A leucine in one of the target's loops lies against both helices of the starting binder, an 81-residue minibinder. The target is PurS, a subunit of phosphoribosylformylglycinamidine synthase from Thermomicrobiales. Every structure and effect here is computed, not measured, and rests on how a structure prediction model rates the interface.

Target sequence: MKGDSLGRQPWIIEAEIMPRSGVNDPQGEAVMSGLHALGFSGATRVRCGTVIRIETVASSEADAIRQGTEMCERLLANPVIEQYVVSASLATAASR

Starting design: SPEEEFERQVRELTETFIAAMEANAKKLRDILAEIEARGGEDAEEQKRNVILFLGMKAAGRTKWFLDTLQFIIEAYEEALQ

The two are predicted to dock like this:
């Protein structure tokens, strides 16, 4: 895909949003209990989160990550109870 | 004691829940003000969508609070046995 007049190309931002360390995760506890019931007795901790994928235009990987970080800070993540990891990849026809 | 631990856990959970809801409300207020200042033909639809998203986050946080509270209650009842 050809970038626009500012050198920007399509990117996919992936925001992985998880409970902060030390914050209870009752969904994770329920999942762990279910895993134990199914015989996965070695599961000792489960943490559940949300992955948000965002298509955007950016001039570089660093620019895409900067955009994703701002999205998390301004909207996607609650700073009291959540933490996030942002990554980015080019949105190319190879995604097929 | 079990009672003291229960009271501590409920207090900590409640304070965290309140802080998380306040952070959510602040984001909502700030974004709505930004949309209003920008204006435009789509402003009311944009506000509605942000309200929906952050409202859904608030609902999820309320569920988290209630589920965690139930876990704390069950641990307390078990400790009394």
């Amino acid at each position: 895909m050809k970038g626009d007049s500012l050198g920007r190309q399509p990117w996919i931002i992936e925001a992985e949003i998880m409970p902060r360390s030390g914050v209870n995760d009752p969904q994770g506890e329920a999942v762990m209990s279910g895993l134990h019931a199914l015989g996965f007795s070695g599961a000792t901790r489960v943490r559940c989160g949300t992955v948000i994928r965002i298509e955007t235009v950016a001039s570089s990987e660093a620019d895409a990550i900067r955009q994703g970080t701002e999205m998390c800070e301004r909207l996607l993540a609650n700073p009291v109870i959540e933490q996030y990891v942002v990554s980015a990849s080019l949105a190319t026809a190879a995604s097929r | 004691s079990p009672e003291e631990e229960f009271e501590r856990q409920v207090r900590e959970l409640t304070e965290t829940f309140i802080a998380a809801m306040e952070a959510n409300a602040k984001k909502l207020r700030d974004i709505l003000a930004e949309i209003e200042a920008r204006g435009g033909e789509d402003a009311e639809e944009q506000k509605r969508n942000v309200i929906l998203f952050l409202g859904m986050k608030a609902a999820g946080r309320t569920k988290w609070f209630l589920d965690t509270l139930q876990f704390i209650i069950e641990a307390y009842e078990e400790a009394l046995q």

That leucine is the target's Leu75, and its loop continues through Leu76, Ala77, Asn78, Pro79, Val80 and Ile81, flanked by the charged Arg74 and Glu82. All mutations are in the binder, and each mutant is built on and compared with the running best, initially the starting design.

## Ala19Ser, Ala20Lys and Lys27Gln

In the binder's first helix, Ala19 rests on the target's Val80. Ala20 touches Val80 and Ile81, and its backbone hydrogen-bonds to Asn78, while Lys27 bonds to the target backbone at Glu73 and Ala77. What happens with Ala19Ser, Ala20Lys and Lys27Gln together?

Prediction: The mutant is expected to bind far worse, and the model cannot place it reliably. Polar groups may suit the hydrophobic loop poorly, but no single mutation can be blamed.

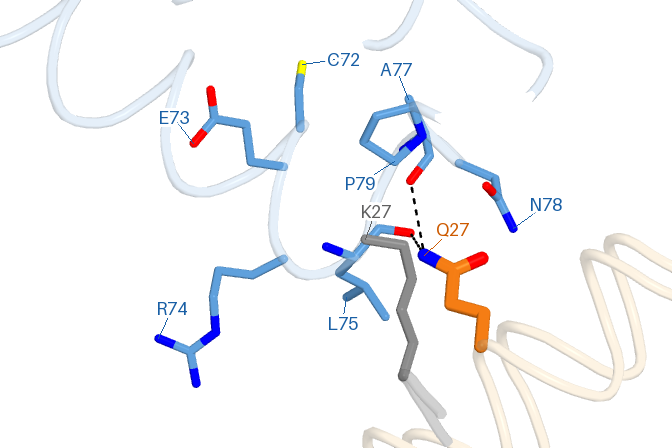
Lys27Gln, with the old side chain in gray, the new one in orange and target residues, including Glu73 and Ala77, in blue. Throughout, dashed lines are the polar contacts of just the one model drawn; a bond that most other predictions lack is treated as absent in the text.

## Ile31Met

Further along the first helix, Ile31 lies against the target's Leu75. How does Ile31Met, with its unbranched, flexible side chain, fare?

Prediction: It is expected to enhance affinity, and this mutant becomes the running best. Met31 keeps no lasting contact with the target, so the contacts do not explain the gain.

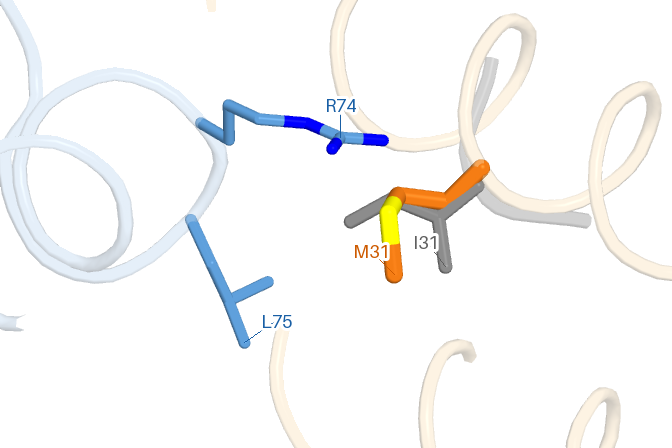
Ile31Met beside the target's Arg74 and Leu75.

## Ala25Gly

Ala25, in the first helix, has no consistent contact with the target. Does losing its methyl group through Ala25Gly matter?

Prediction: The predicted effect is strongly negative, and no dependable binding arrangement emerges. Glycine favors a flexible backbone, so it may destabilize a helix that carries much of the interface.

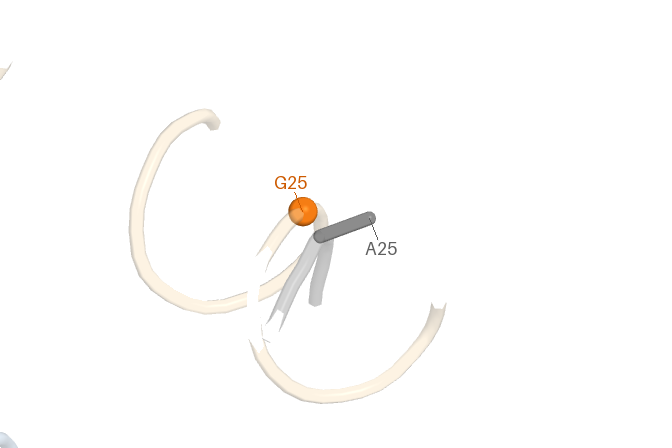
Ala25Gly, with no target residue near enough to be drawn.

## Ala19Arg, Met31Glu and Glu34His

On the binder's first helix, Ala19 touches the target's Val80, Met31 has no regular partner, and Glu34 forms a salt bridge with the target's Arg74. What follows from Ala19Arg, Met31Glu and Glu34His?

Prediction: Together they are expected to reduce affinity greatly, leaving the binder's placement uncertain. Removing the acid opposite Arg74 is a plausible cause, though either new charge could contribute.

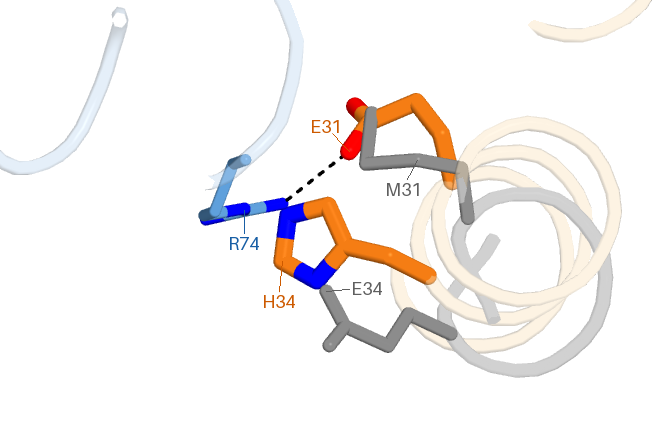
Glu34His and Met31Glu near the target's Arg74.

## Thr16Ser

Thr16, in the first helix, only grazes the target's Val80 and Ile81. Thr16Ser keeps the hydroxyl and removes a methyl group. What does that do?

Prediction: This mutant is predicted to bind far worse, with no trustworthy model of the complex. Such light contacts hardly explain so large an effect, although the methyl may help shield the hydrophobic patch.

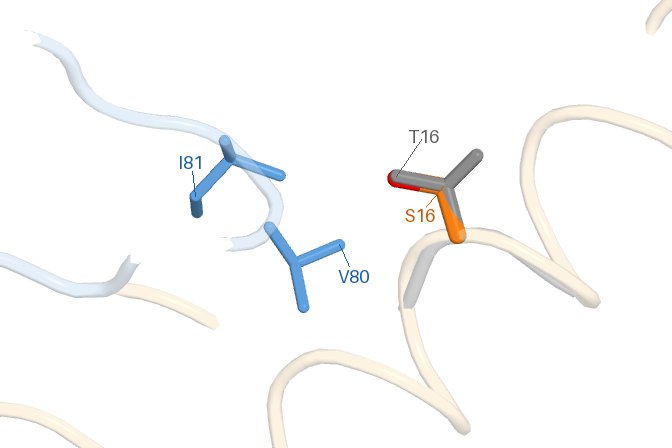
Thr16Ser laid onto the earlier design's pose, near the target's Val80 and Ile81.

## Ala20Leu

The binder's Ala20 sits against the target's Val80 and Ile81, its backbone bonded to Asn78. How does this hydrophobic spot receive the larger side chain of Ala20Leu?

Prediction: Expected affinity falls sharply, and the model finds no convincing fit. The helix probably approaches the loop too closely for a large residue, which would also fit the earlier mutant containing Lys20.

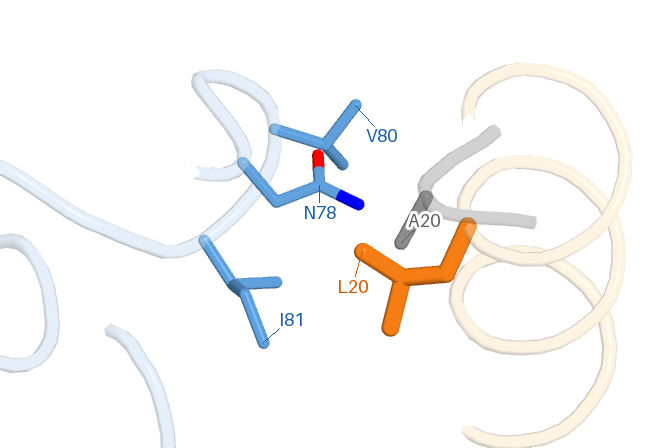
Ala20Leu among the target's Asn78, Val80 and Ile81.

## Glu34Arg

The binder's Glu34 pairs with the target's Arg74. What comes of reversing its charge with Glu34Arg?

Prediction: The mutation is expected to reduce affinity greatly. Arg34 puts a positive charge close to Arg74, so repulsion probably replaces attraction. The earlier mutant containing His34 also lacks the acid, consistent with an important salt bridge.

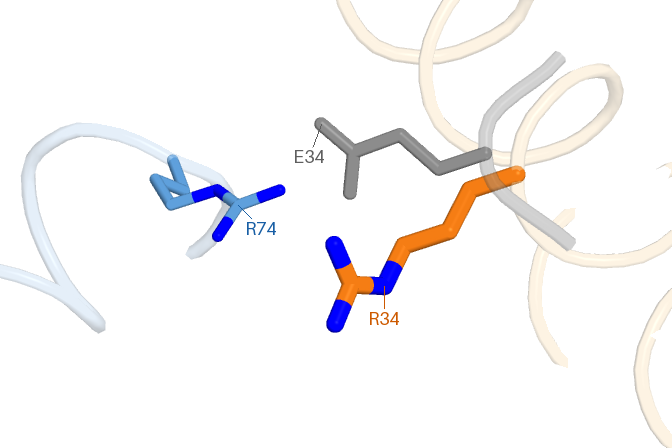
Glu34Arg beside the target's Arg74.

## Arg61Ile, Phe71Gln and Glu78Lys

In the binder's second helix, Arg61 touches the target's Ile81 and forms a salt bridge with Glu82. Phe71 lies against the target's Pro26 and Glu29, while the binder's Glu78 makes no sustained contact. Where do Arg61Ile, Phe71Gln and Glu78Lys lead?

Prediction: The predicted effect is positive, and all three enter the running best. Ile61 brushes the target's Asn78 and Ile81, and Gln71 rests on Pro26. The binder's Lys27 and Trp64 gain contacts with the target's Arg74 and Ile81, respectively. Closer packing may outweigh the lost salt bridge, but the credit cannot be divided among the mutations.

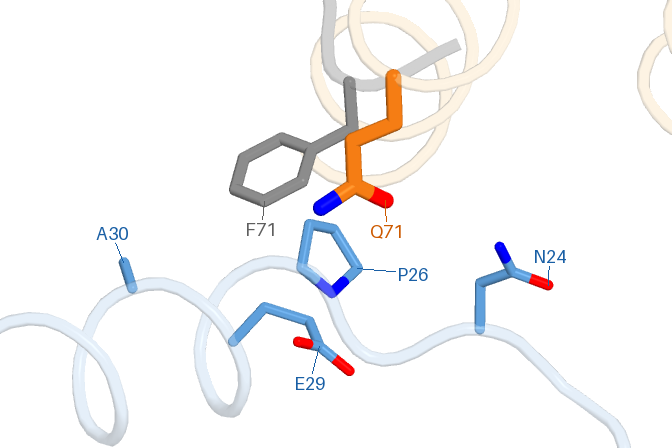
Phe71Gln near the target's Asn24, Pro26 and Glu29.

## Ile61Pro

The binder's new Ile61 makes only light contact with the target's Asn78 and Ile81. What does Ile61Pro do within the second helix?

Prediction: Binding is predicted to be far worse. Pro61 meets Ile81, and hydrogen bonds appear from the binder's Trp64 and Thr68 to the target's Asn24 and from Gln71 to the target's Glu29, although Thr68 loses its packing against Asn24. Proline lacks the backbone NH that a helix uses, so strain may outweigh the added bonds.

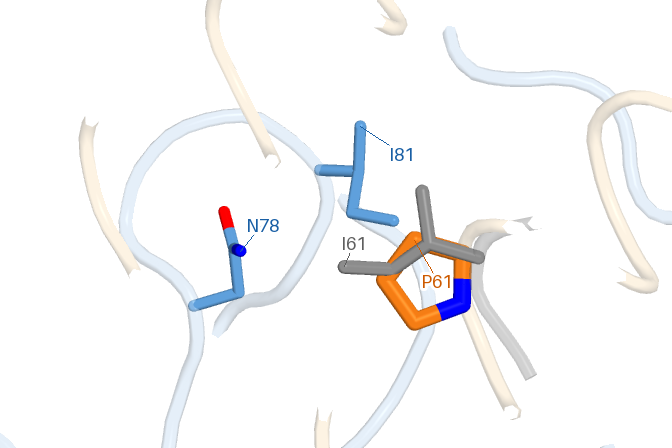
Ile61Pro beside the target's Asn78 and Ile81.

## Leu54Met

From the second helix, Leu54 presses against the target's Leu75. Does Leu54Met change the picture?

Prediction: Expected affinity is about the same, so the running best keeps leucine. Met54 only skims Leu75, and the binder's Lys27 loses its contact with that residue. The position seems to tolerate a looser hydrophobic side chain of similar size.

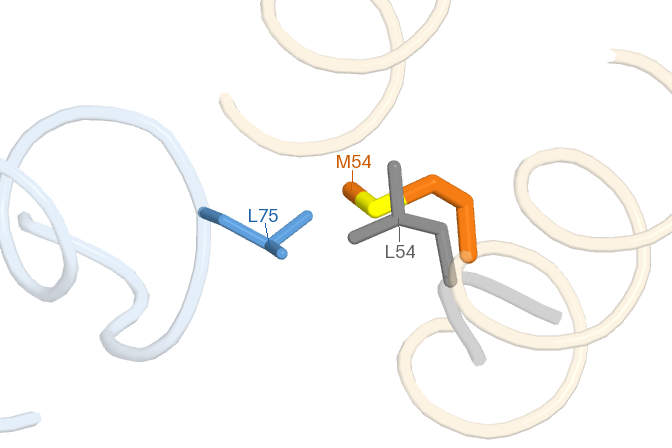
Leu54Met next to the target's Leu75.

## Lys57Ala

Lys57, in the second helix, hydrogen-bonds to the backbone of the target's Leu76 and forms a salt bridge with Glu82. What happens when Lys57Ala shortens it?

Prediction: The predicted effect is roughly neutral, and Lys57 stays. Ala57 has no persistent target contact, while the binder's Lys27 gains a hydrogen bond to the backbone of the target's Leu75. That may compensate, or the original polar bonds may offer little advantage over contact with water.

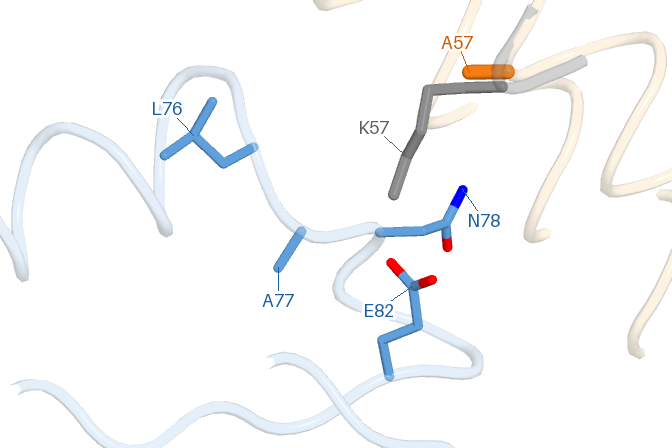
Lys57Ala near the target's Leu76, Asn78 and Glu82.

## Ala20Phe, Lys57Leu and Trp64Asp

The binder's Ala20 meets the target's Asn78, Val80 and Ile81, and Lys57 reaches Leu76 and Glu82. Trp64, in the second helix, covers the target's Val23, Pro26 and Ile81 and hydrogen-bonds to the backbone of Asn24. How do Ala20Phe, Lys57Leu and Trp64Asp fare together?

Prediction: A large loss of affinity is expected, and the complex cannot be modelled with confidence. Crowding at position 20 and a charge replacing the aromatic ring at 64 are both plausible causes, which this mutant cannot separate.

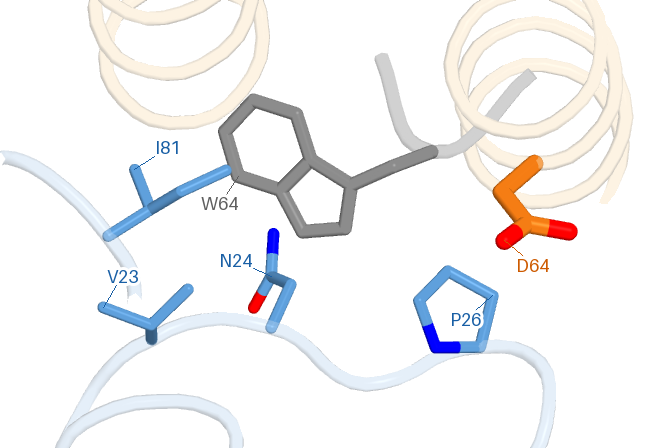
Trp64Asp among the target's Val23, Asn24, Pro26 and Ile81.

## Lys27His

In the running best, Lys27 lies along the target's Arg74 and Leu75 and hydrogen-bonds to the backbone of Ala77. What does Lys27His bring to the first helix?

Prediction: This mutant is predicted to bind better and becomes the running best. His27 still touches Arg74 and Leu75, but bonds to the backbone of the target's Glu73 instead. A mostly neutral ring may suit the neighborhood of Arg74 better than a positive lysine.

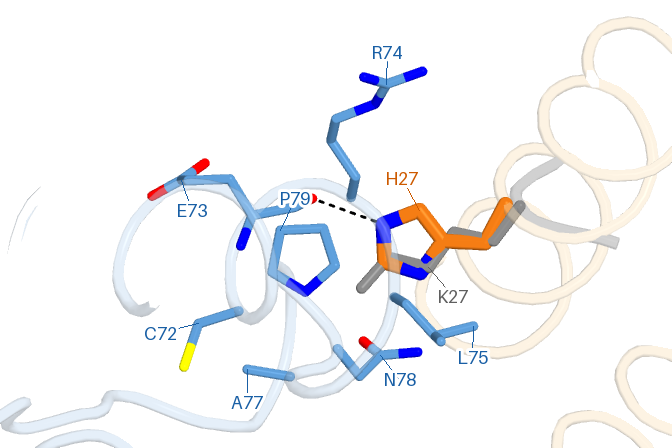
Lys27His near the target's Glu73, Arg74, Leu75 and Ala77.

## Phe53Tyr

Phe53, in the second helix, rests on the target's Leu75 and Leu76. What is the added hydroxyl of Phe53Tyr worth?

Prediction: Computed affinity hardly moves, and Phe53 is retained. Tyr53 keeps both contacts and adds a hydrogen bond to the Leu76 backbone, which may only repay the cost of taking the hydroxyl out of water.

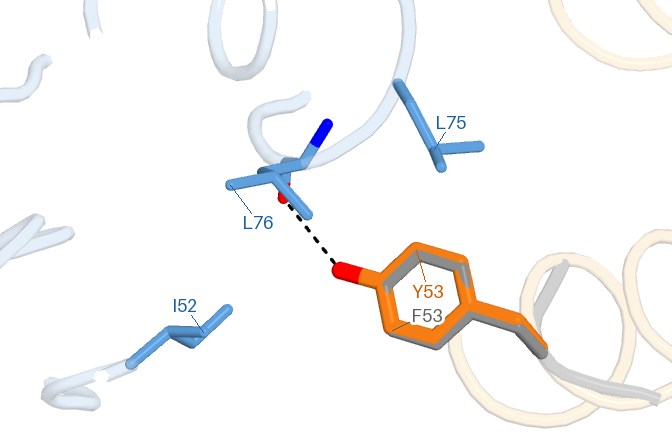
Phe53Tyr beside the target's Ile52, Leu75 and Leu76.

## Trp64Phe

The binder's Trp64 spans the target's Val23, Pro26 and Ile81 and bonds to the Asn24 backbone. How does the smaller aromatic ring of Trp64Phe compare?

Prediction: The predicted effect is strongly negative. Phe64 touches Val23, Asn24 and Pro26 but loses Ile81 and the hydrogen bond, while the binder's Met31 gains contact with the target's Leu75. Tryptophan's reach, its ring NH or both probably matter.

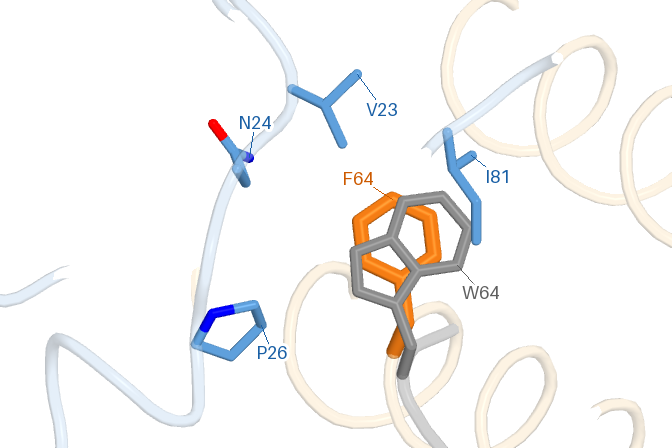
Trp64Phe with the target's Val23, Asn24, Pro26 and Ile81.

## Thr16Asp, Lys57Glu and Thr68Lys

The binder's Thr16 grazes the target's Val80 and Ile81, Lys57 engages Leu76 and Glu82, and Thr68, in the second helix, touches Asn24. What results from Thr16Asp, Lys57Glu and Thr68Lys?

Prediction: The mutant is expected to bind far worse, and its position on the target is unresolved. An acid beside the hydrophobic patch, or another facing Glu82, could be responsible, but none of the mutations is isolated.

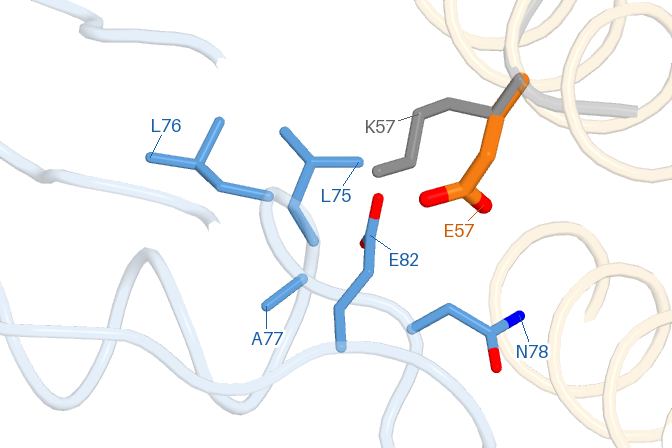
Lys57Glu laid onto the earlier design's pose, near the target's Leu76 and Glu82.

## Ala23Asp

Ala23, in the first helix, sits on the target's Pro79. How does Ala23Asp fare there?

Prediction: It is expected to reduce affinity. Asp23 still touches Pro79, but the binder's His27 loses contact with the target's Leu75. A carboxylate is probably a poor partner for the nonpolar proline ring.

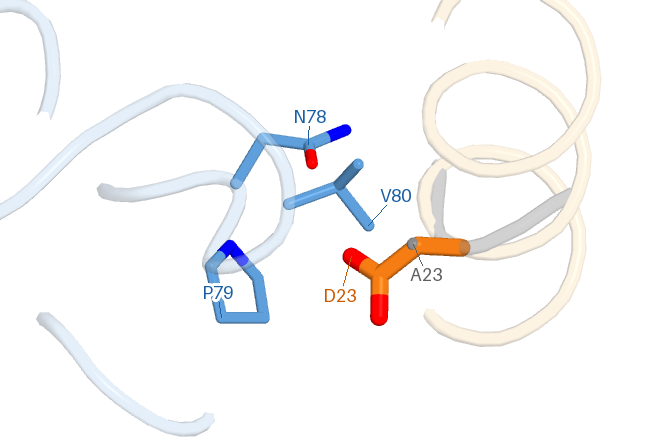
Ala23Asp beside the target's Asn78, Pro79 and Val80.

## Leu54Gly

The binder's Leu54 contacts the target's Leu75. What if Leu54Gly removes the side chain altogether?

Prediction: Worse binding is predicted. Gly54 makes no stable target contact, and the binder's Ile61 loses its packing against the target's Ile81. Since methionine is tolerated here, lost hydrophobic bulk or a more flexible helix is the likely cause.

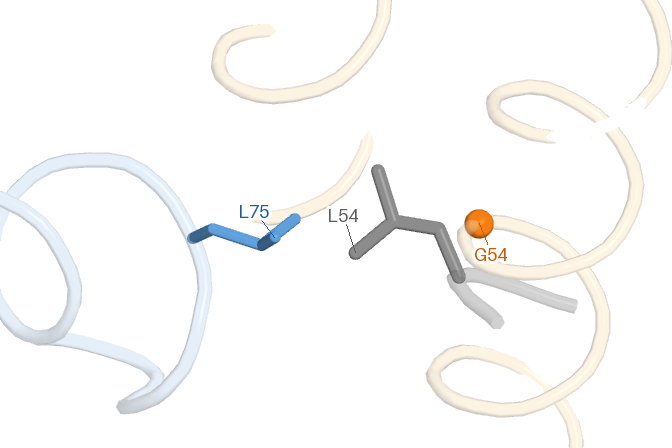
Leu54Gly next to the target's Leu75.

## Ala19Glu

The binder's Ala19 lies against the target's Val80. What does a negative charge, introduced by Ala19Glu, do here?

Prediction: Expected affinity is essentially unchanged, and Ala19 stays. Glu19 still touches Val80, perhaps through its methylene groups while the charge stays in water. This tolerance hints that the earlier mutants containing Ser19 or Arg19 may suffer from their other mutations.

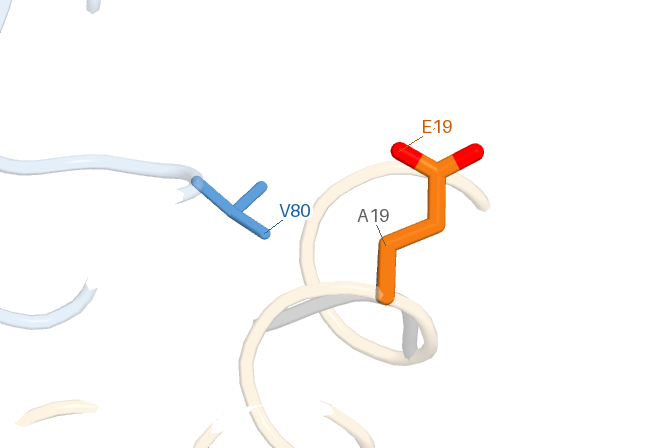
Ala19Glu beside the target's Val80.

## The overall best

The overall best carries Ile31Met, Arg61Ile, Phe71Gln, Glu78Lys and Lys27His. It is predicted to bind far better than the starting design, with a confidently modelled interface.

Final design: SPEEEFERQVRELTETFIAAMEANAKHLRDMLAEIEARGGEDAEEQKRNVILFLGMKAAGITKWFLDTLQQIIEAYEKALQ

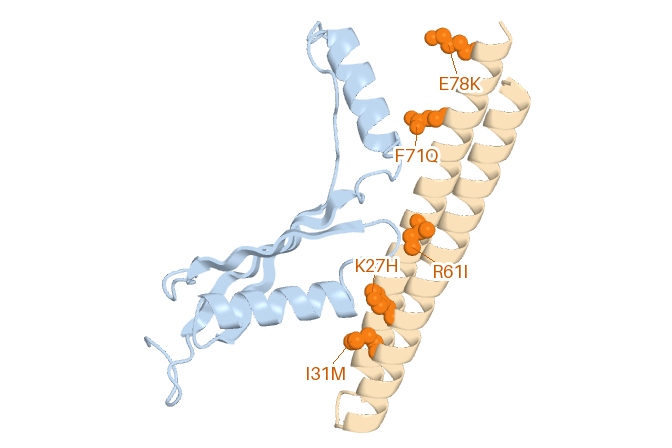
The whole final complex, with the target in pale blue, the binder in pale orange and side chains that differ from the start as orange spheres.

## What this target wants

On the binder's first helix, the predictions favor small nonpolar residues against the target's loop: Ala20 at Val80 and Ile81, and Ala23 at Pro79. They also favor threonine over serine at 16, histidine over lysine at 27, and an acid at 34 opposite the target's Arg74. Methionine is preferred to isoleucine at 31 for reasons the contacts leave open.

On the second helix, they favor tryptophan at 64, bridging the target's Val23, Asn24 and Pro26 to Ile81, and a substantial hydrophobic residue at 54 by the target's Leu75. Phenylalanine and tyrosine serve equally at 53, while Ile61, Gln71 and Lys78 are supported only as a group.

There is some freedom at binder positions 19 and 57, which accept glutamate and alanine, respectively. The predictions argue against bulk at 20, an acid at 23, a positive charge at 34, a smaller ring at 64, and glycine or proline within the helices, even away from the interface.